# Mutating a minibinder against a TonB C-terminal domain

The target was a TonB C-terminal domain-containing protein from Noviherbaspirillum autotrophicum.

Target sequence: MPDYPAPSRRKGEQGATLLALLIDTDGQVASAIVLNSSGYAKLDNAAQAAMWSCKFHPASKDGSVVKAWVRVPVVWKLE

Starting binder sequence: NKNNKIEKSPKELLELLKKIVKKGDSPEEIGSFMNEARAKYKFKISEKDIKRILKELRKELRKKFKKDPEKAEEILELIELYLEDLAEQ

Backbone model:
């Protein structure tokens, strides 16, 4: 879960950022794109920035590991 | 957001995506333009619409990225995810 940006927490900003991540064959994030904005750029930027350091299980096609896009929702909710 | 966005037809979405593909040269640029479109408009599309749109966009992308078919396919797959998310709403 990405860290909630402090300015966004103070302003009560909430929503969901939908990302598309291009996962390389070694599981590293090759590209990170916002498909649907949370409505707040700070939340979207935080979600996107957090993904570069993540590792994902790579996709397979016909028994071989392939580079593929996946959808990753990031829900920003304040308690 | 509030439900005051202008609704666009599947044909209008296809024309918008053709323009986006024409002006964007990378998945990042195309994703940015698609996100801008989603902020302005609302789209209602079916799985049949997705198949028709992707068929047409494949032709456009293969033409634009004739020397880099892997890039064309990467972009097409990104657009497919975008369309699938639109259809699920």

Nothing was measured in a laboratory: every structure was modelled, and every effect was judged by computation.

## The centre and end of helix 4

The first design combined Pro27His, Glu74Tyr and Leu78Arg, and was predicted to be strongly deleterious. Originally, Pro27 in binder helix 2 and Leu78 in helix 4 both packed against target Trp69, with Leu78 also reaching target Ile33. Glu74 formed a salt bridge with target Lys67. The mutant could not be placed reliably on the target. A charged arginine may have suited this hydrophobic patch poorly, but the three effects could not be separated.

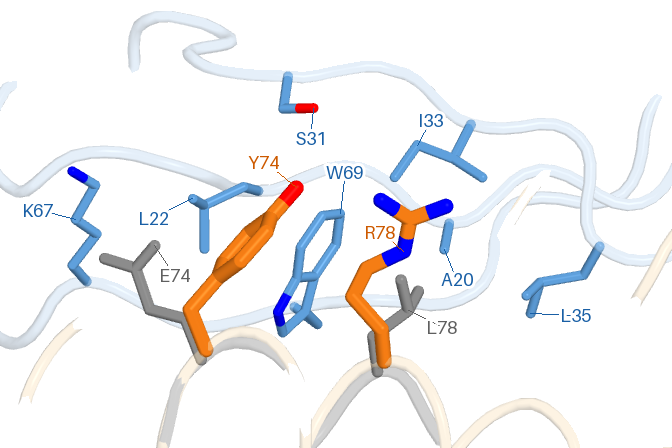
Leu78Arg and Glu74Tyr overlaid on the earlier pose near target Ile33, Lys67 and Trp69, with old side chains gray, new ones orange and target residues blue. Dashes in these pictures mark polar contacts in a single prediction; the description keeps to bonds found in a majority of the models.

Asp85Val, further along helix 4, was predicted to be beneficial. The aspartate had touched target Leu18 and paired with target Arg71; the valine lay against target Asn36 instead. Elsewhere, binder Leu81 gained packing on target Leu35, Tyr82 reached target Ile33, and binder Asn35 formed a hydrogen bond to the backbone of target Val34. A small nonpolar residue apparently let the helices settle better against the target's strands, outweighing the lost salt bridge. This became the working design.

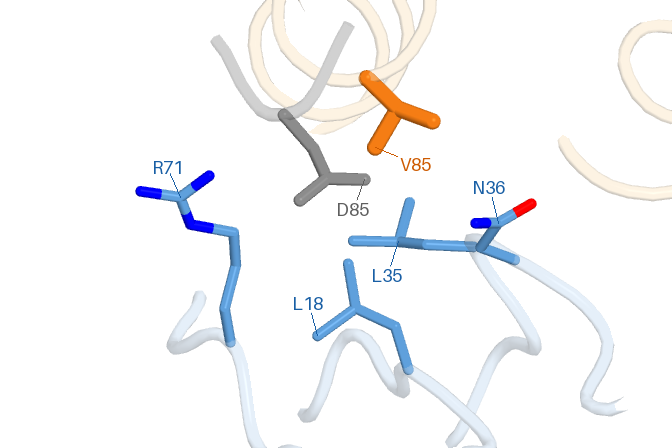
Asp85Val beside target Leu18, Leu35, Asn36 and Arg71.

## The strand edge from Ser31 to Asn36

Asn35Phe, Leu81Val and Tyr82Arg together had a strongly deleterious predicted effect. Binder Asn35 and Tyr82 had each hydrogen-bonded to the backbone of target Val34, while Leu81 had rested on target Leu35, Trp69 and Arg71. No dependable pose emerged. A phenylalanine side chain cannot replace the hydrogen bond made by asparagine, which offered one possible explanation.

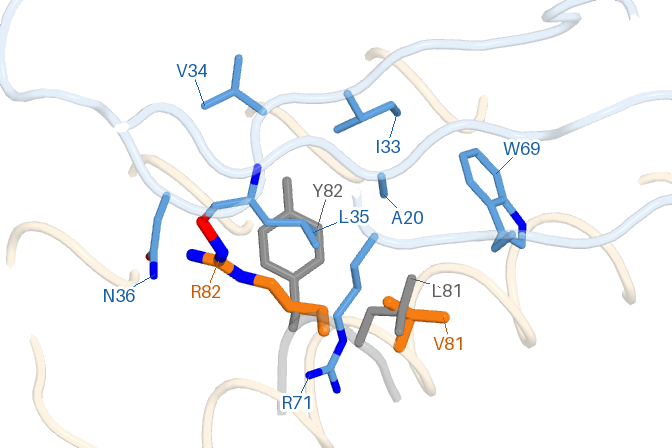
Leu81Val and Tyr82Arg with target Ile33, Val34, Leu35, Trp69 and Arg71.

Pairing Glu28Asp with Tyr82Arg was also predicted to be strongly deleterious. In helix 2, the shorter Asp28 kept the hydrogen bond to target Ser31 but no longer packed on target Ile33. Arg82 likewise gave up the tyrosine's contact with Ile33, although it bonded to the backbone of target Val34 and Leu35. Binder Val85 lost touch with target Asn36. This design alone could not show which mutation mattered more.

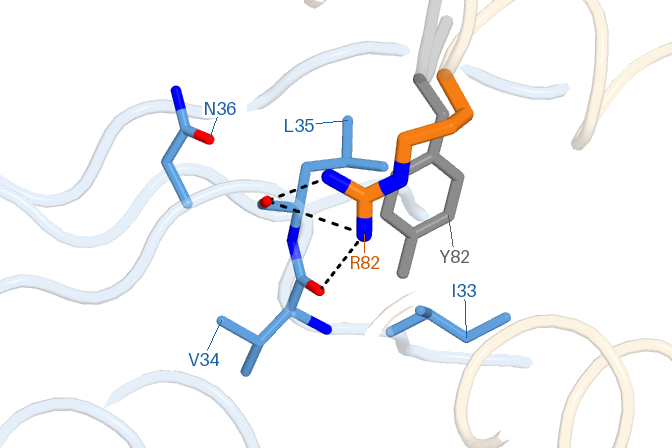
Tyr82Arg along target Ile33, Val34, Leu35 and Asn36.

The next design carried Gly31Glu and Tyr82His, a combination predicted to be deleterious. Binder Gly31, in helix 2, had only grazed target Ile33; glutamate packed against it and bonded to the backbone of target Val34. His82 retained only the tyrosine's packing on target Leu35. Meanwhile, binder Glu28 and Asn35 lost their hydrogen bonds to this strand. The new contacts, including those from Glu77 to target Trp69, apparently did not compensate.

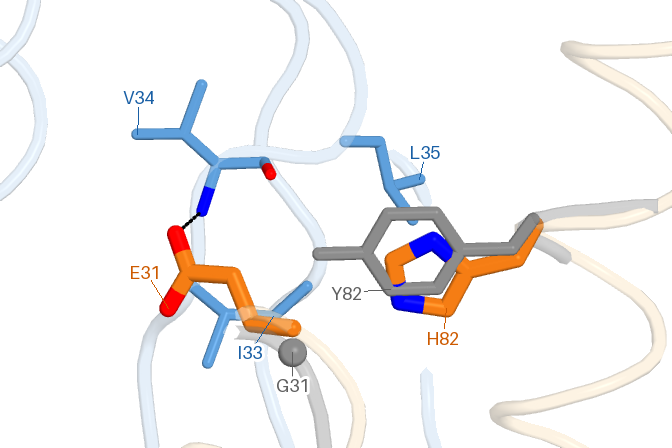
Tyr82His and Gly31Glu beside target Ile33, Val34 and Leu35.

## Helix 4 from Lys67 to the strand edge

For Glu74Asp alone, the prediction was neutral. Both residues packed on target Leu22 and used their backbone to hydrogen-bond to target Trp69. The aspartate added a salt bridge to target Lys67, as did binder Glu70, while Leu81 lost contact with target Arg71. Ion pairs on an exposed loop compete with water, which may explain why they brought no net gain. The working design was unchanged.

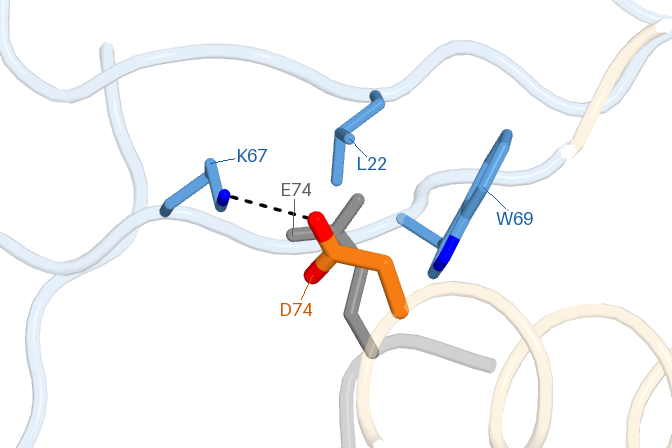
Glu74Asp with target Leu22, Lys67 and Trp69.

Val21Ile, Arg38Ile and Leu81Val were jointly predicted to be neutral. Position 21, in helix 1, made no lasting target contact with either side chain. In helix 2, Ile38 abandoned the arginine's hydrogen bonds to target Asn36 and the backbone of Leu35. Val81 stayed on target Leu35 and Arg71 but fell short of Trp69, while Val85 gained contact with Arg71. The Arg38 bonds thus seemed dispensable in this combination, which was not carried forward.

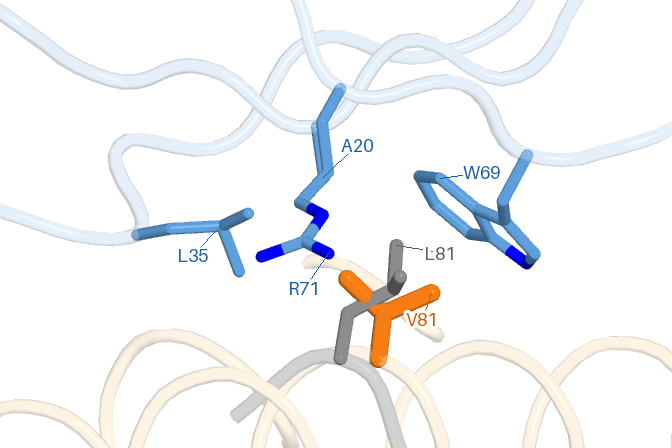
Leu81Val near target Ala20, Leu35, Trp69 and Arg71.

Tyr82Arg by itself was predicted to be neutral and was not retained. Arginine kept the packing on target Leu35, exchanging the tyrosine's contacts with Ile33 and Val34 for hydrogen bonds to Asn36 and the Leu35 backbone. Its long aliphatic stem and polar tip could evidently serve much as the ring and hydroxyl had.

This result implicated Glu28Asp in the earlier pair, at least alongside Arg82. The contacts did not explain that penalty, since Glu28 lost its packing on target Ile33 here too.

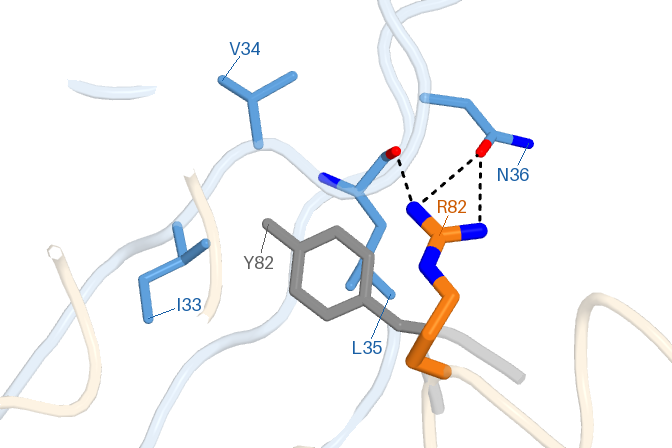
Tyr82Arg next to target Ile33, Val34, Leu35 and Asn36.

Combining Pro27Val, Glu74Asp and Tyr82Arg gave a design predicted to be beneficial. Val27 packed on target Trp69, as proline had. Asp74 and Glu70 paired with target Lys67, Arg82 again bonded to target Leu35 and Asn36, and Leu81 shifted from target Trp69 toward Ala20. The mutations at 74 and 82 had each been neutral, so the gain could have come from Val27 or from the combination. All three entered the working design.

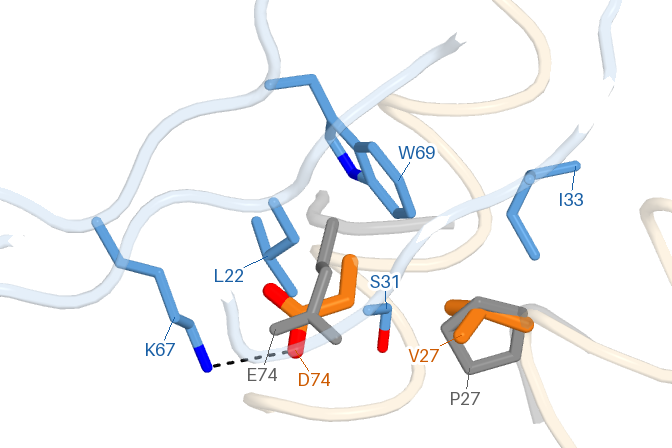
Glu74Asp and Pro27Val around target Leu22, Ile33, Lys67 and Trp69.

## The rim of the interface

A strongly deleterious prediction followed for Asn35Tyr, Glu70Ser and Glu77Phe. Binder Asn35 had bonded to the backbone of target Val34. In helix 4, Glu70 had paired with target Lys67, and Glu77 had merely brushed target Trp69. The model found no convincing placement for the mutant. Serine removed a complementary charge, and position 35 again received an aromatic ring, but neither change was tested alone.

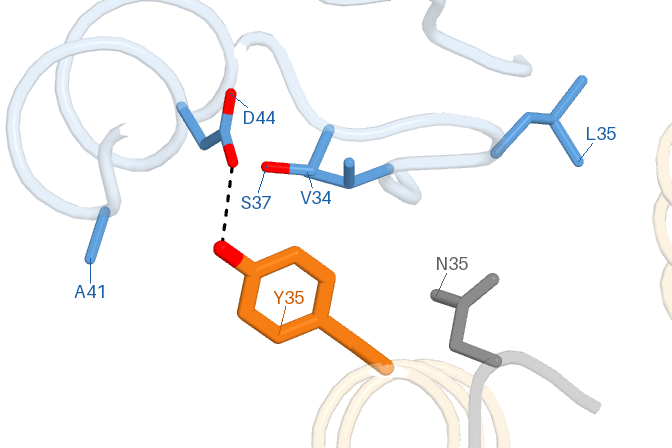
Asn35Tyr near target Val34, Leu35, Ser37, Ala41 and Asp44.

The design with Glu28Tyr, Leu81Ile and Glu84Ala was predicted to be strongly deleterious. Tyr28 lost the glutamate's hydrogen bond to target Ser31 and scarcely met target Ile33. Ile81 exchanged target Ala20 for Trp69 while keeping Leu35 and Arg71. Position 84, in helix 4, hardly touched target Arg71 before or after, although alanine removed a negative charge near it. Together with the Asp28 result, this suggested a preference for glutamate at 28, without clearing the other mutations.

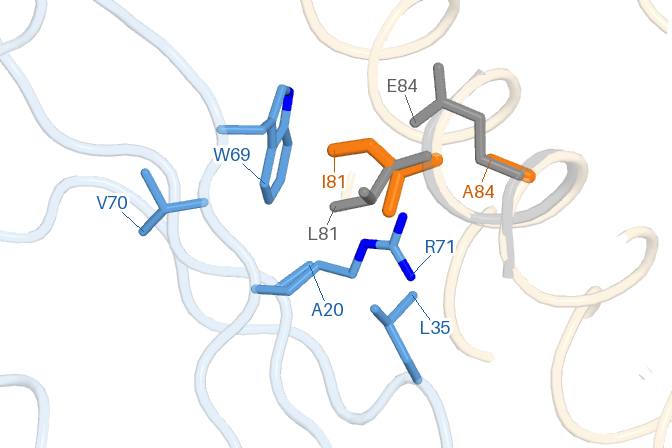
Leu81Ile and Glu84Ala with target Ala20, Leu35, Trp69 and Arg71.

## The surface around Trp69

Glu77Gln, Leu78Phe and Glu88Pro made up another design predicted to be strongly deleterious. Gln77 remained peripheral. Leu78 had been resting on target Trp69, and phenylalanine spread further, onto target Ala20, Ile33 and Leu35. Near the end of helix 4, Pro88 lost the salt bridge to target Arg71, while Arg82 lost its bond to target Asn36. The ring may have crowded the interface, or the cost may have come from proline, which lacks both the charge and a helical backbone NH.

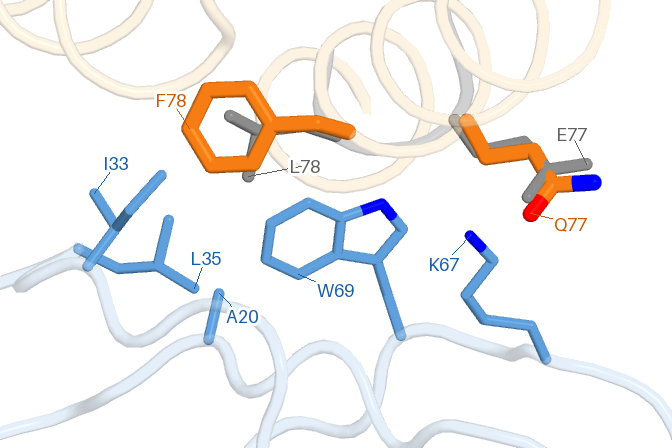
Leu78Phe and Glu77Gln against target Ala20, Ile33, Leu35, Lys67 and Trp69.

Val27Tyr, Arg38Ser and Asp74Trp were likewise predicted to be strongly deleterious. Tyr27 extended beyond target Trp69 to Leu22 and Ile33, and Trp74 lay across target Leu22, Lys67, Ala68 and Trp69. However, the salt bridges from binder positions 70 and 74 to Lys67 disappeared, and Ser38 no longer reached target Asn36. Since Arg38 had been replaced before without net harm, the aromatic residues were the likelier cause. Broader contact did not mean a better predicted fit.

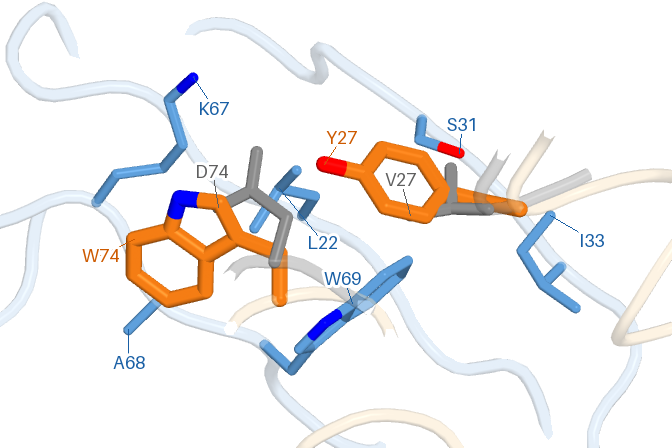
Asp74Trp and Val27Tyr around target Leu22, Ile33, Lys67, Ala68 and Trp69.

Glu77Arg with Leu81Val was predicted to be beneficial. Arg77, like the glutamate, only skimmed target Trp69. The smaller Val81 withdrew from target Ala20 and Leu35 but stayed on Arg71, and Leu78 regained packing on target Ile33. Less bulk at 81 may have let Leu78 seat more fully, although Leu81Val had not helped in earlier combinations and the charge reversal at 77 could also have contributed. Both mutations joined the working design.

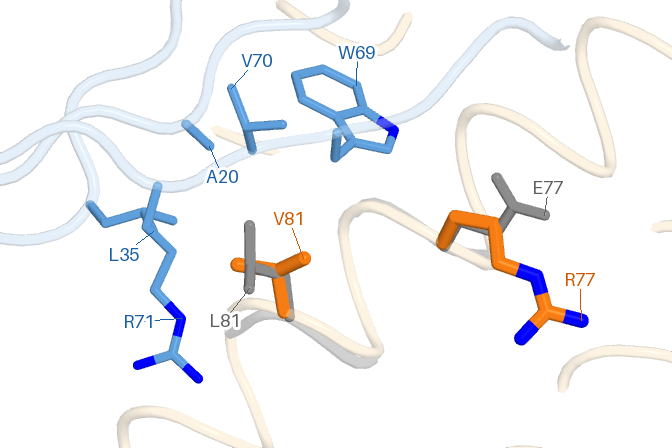
Leu81Val and Glu77Arg near target Ala20, Leu35, Trp69 and Arg71.

## Helix 4 across Leu35, Trp69 and Arg71

The predicted effect of Val81Ile with Arg82Pro was strongly deleterious. Val81 had packed on target Arg71, while Arg82 had packed on target Leu35 and bonded to its backbone and to Asn36. The mutant had no trustworthy pose. Proline could not supply those bonds and would be expected to distort the helix, though the larger isoleucine may have shared the blame.

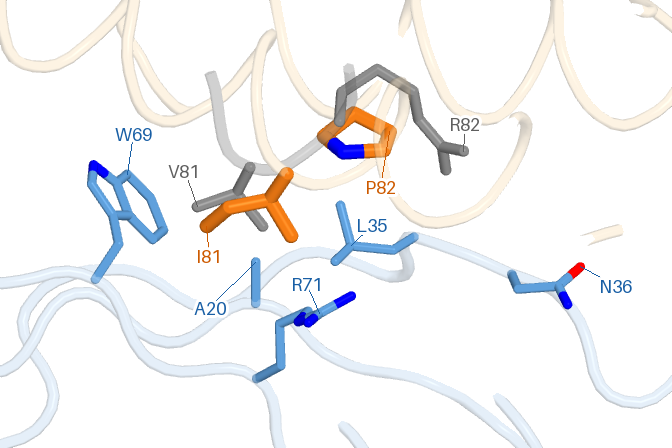
Val81Ile and Arg82Pro with target Leu35, Asn36, Trp69 and Arg71.

Asn35Trp, Arg82Tyr and Val85Trp together were predicted to be strongly deleterious. Binder Trp35 traded the hydrogen bond to target Val34 for packing on target Asn36 and Ser37. The restored Tyr82 made only glancing contact with target Leu35, and Trp85 added target Asn36 to the valine's contacts with Leu18 and Arg71. Binder Glu28 and Arg38 also lost their hydrogen bonds. Because Tyr82 had been accommodated earlier, the tryptophans may have pushed the binder's polar groups away from the strand edge.

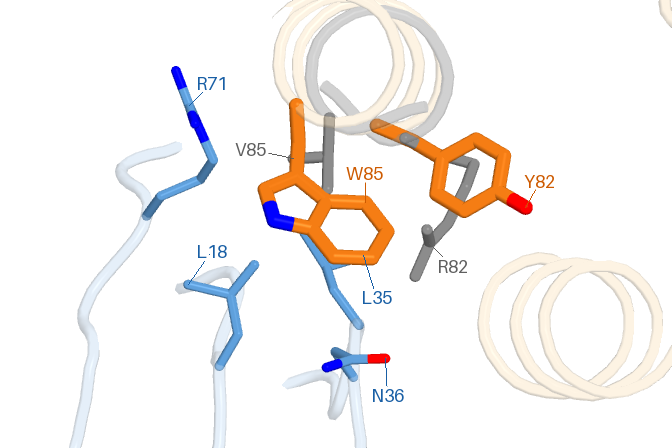
Val85Trp and Arg82Tyr beside target Leu18, Leu35, Asn36 and Arg71.

The single mutation Leu78Ala was predicted to be strongly deleterious. Leucine had spanned target Ile33 and Trp69, and with alanine the binder could no longer be positioned with confidence. A methyl group was presumably too small to cover this hydrophobic patch. The designs containing arginine or phenylalanine here had also fared badly, consistent with a need for a medium-sized aliphatic residue.

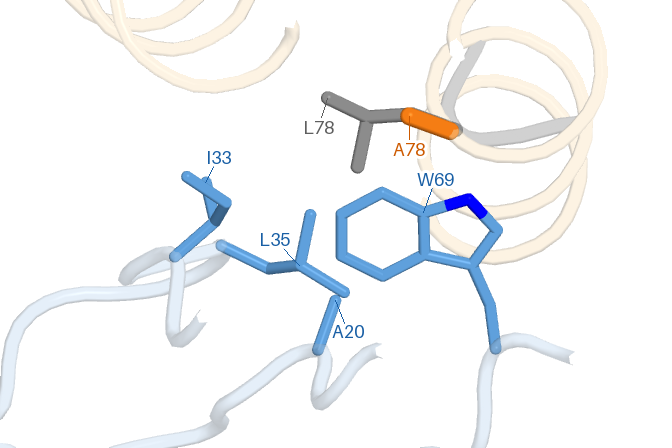
Leu78Ala overlaid on the earlier pose, with target Ala20, Ile33, Leu35 and Trp69.

Glu88Arg, also made alone, was predicted to be strongly deleterious. Glutamate had formed a salt bridge with target Arg71, whereas arginine placed a second positive charge close to it. Replacing attraction with repulsion was the probable cause, and the result suggested that charge mattered even at the tip of the helix.

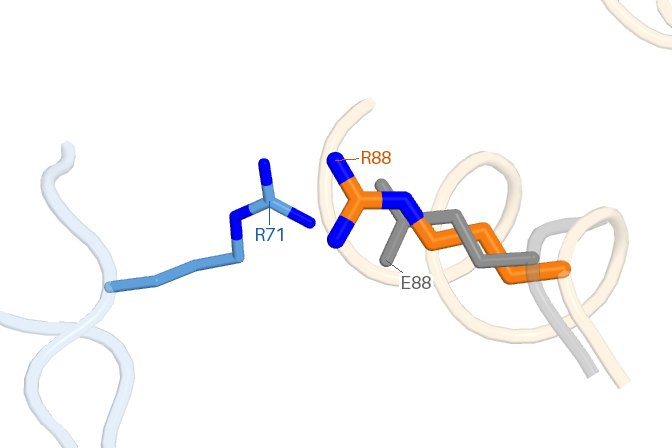
Glu88Arg beside target Arg71.

## What the target favors

The best design was the one that added Glu77Arg and Leu81Val to the earlier Asp85Val, Pro27Val, Glu74Asp and Tyr82Arg. It had a confidently modelled interface and was predicted to be far better than the starting binder.

Final binder sequence: NKNNKIEKSPKELLELLKKIVKKGDSVEEIGSFMNEARAKYKFKISEKDIKRILKELRKELRKKFKKDPEKAEDILRLIEVRLEVLAEQ

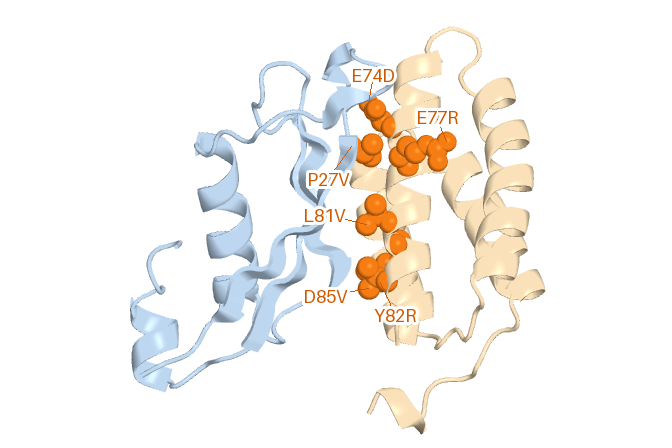
The final complex, with the target pale blue, the binder pale orange and side chains that differ from the start shown as orange spheres.

The predictions favored a compact aliphatic centre. Binder Leu78 on target Ile33 and Trp69 was the best-supported anchor. Around it, valines suited position 27 on target Trp69, position 81 on target Arg71, and position 85 on target Leu18 and Arg71, although only Val85 was shown to help alone.

Along the strand edge, the models favored hydrogen-bonding side chains: Glu28 to target Ser31, Asn35 to the backbone of target Val34, and arginine or tyrosine at 82 against target Leu35. Arg38 appeared less essential. Acidic residues suited the basic ends of the site, with Glu70 and Asp74 facing target Lys67, and Glu84 and Glu88 facing target Arg71. The evidence was strongest for Glu88, while the Lys67 salt bridges had brought no gain by themselves.

The predictions argued most directly against shrinking Leu78, placing a positive charge at 88, or shortening Glu28 alongside Arg82. With less certainty, because these mutations came in groups, they also disfavored prolines in helix 4 and new aromatic residues at the interface, particularly at binder position 35, even when the rings touched more of the target.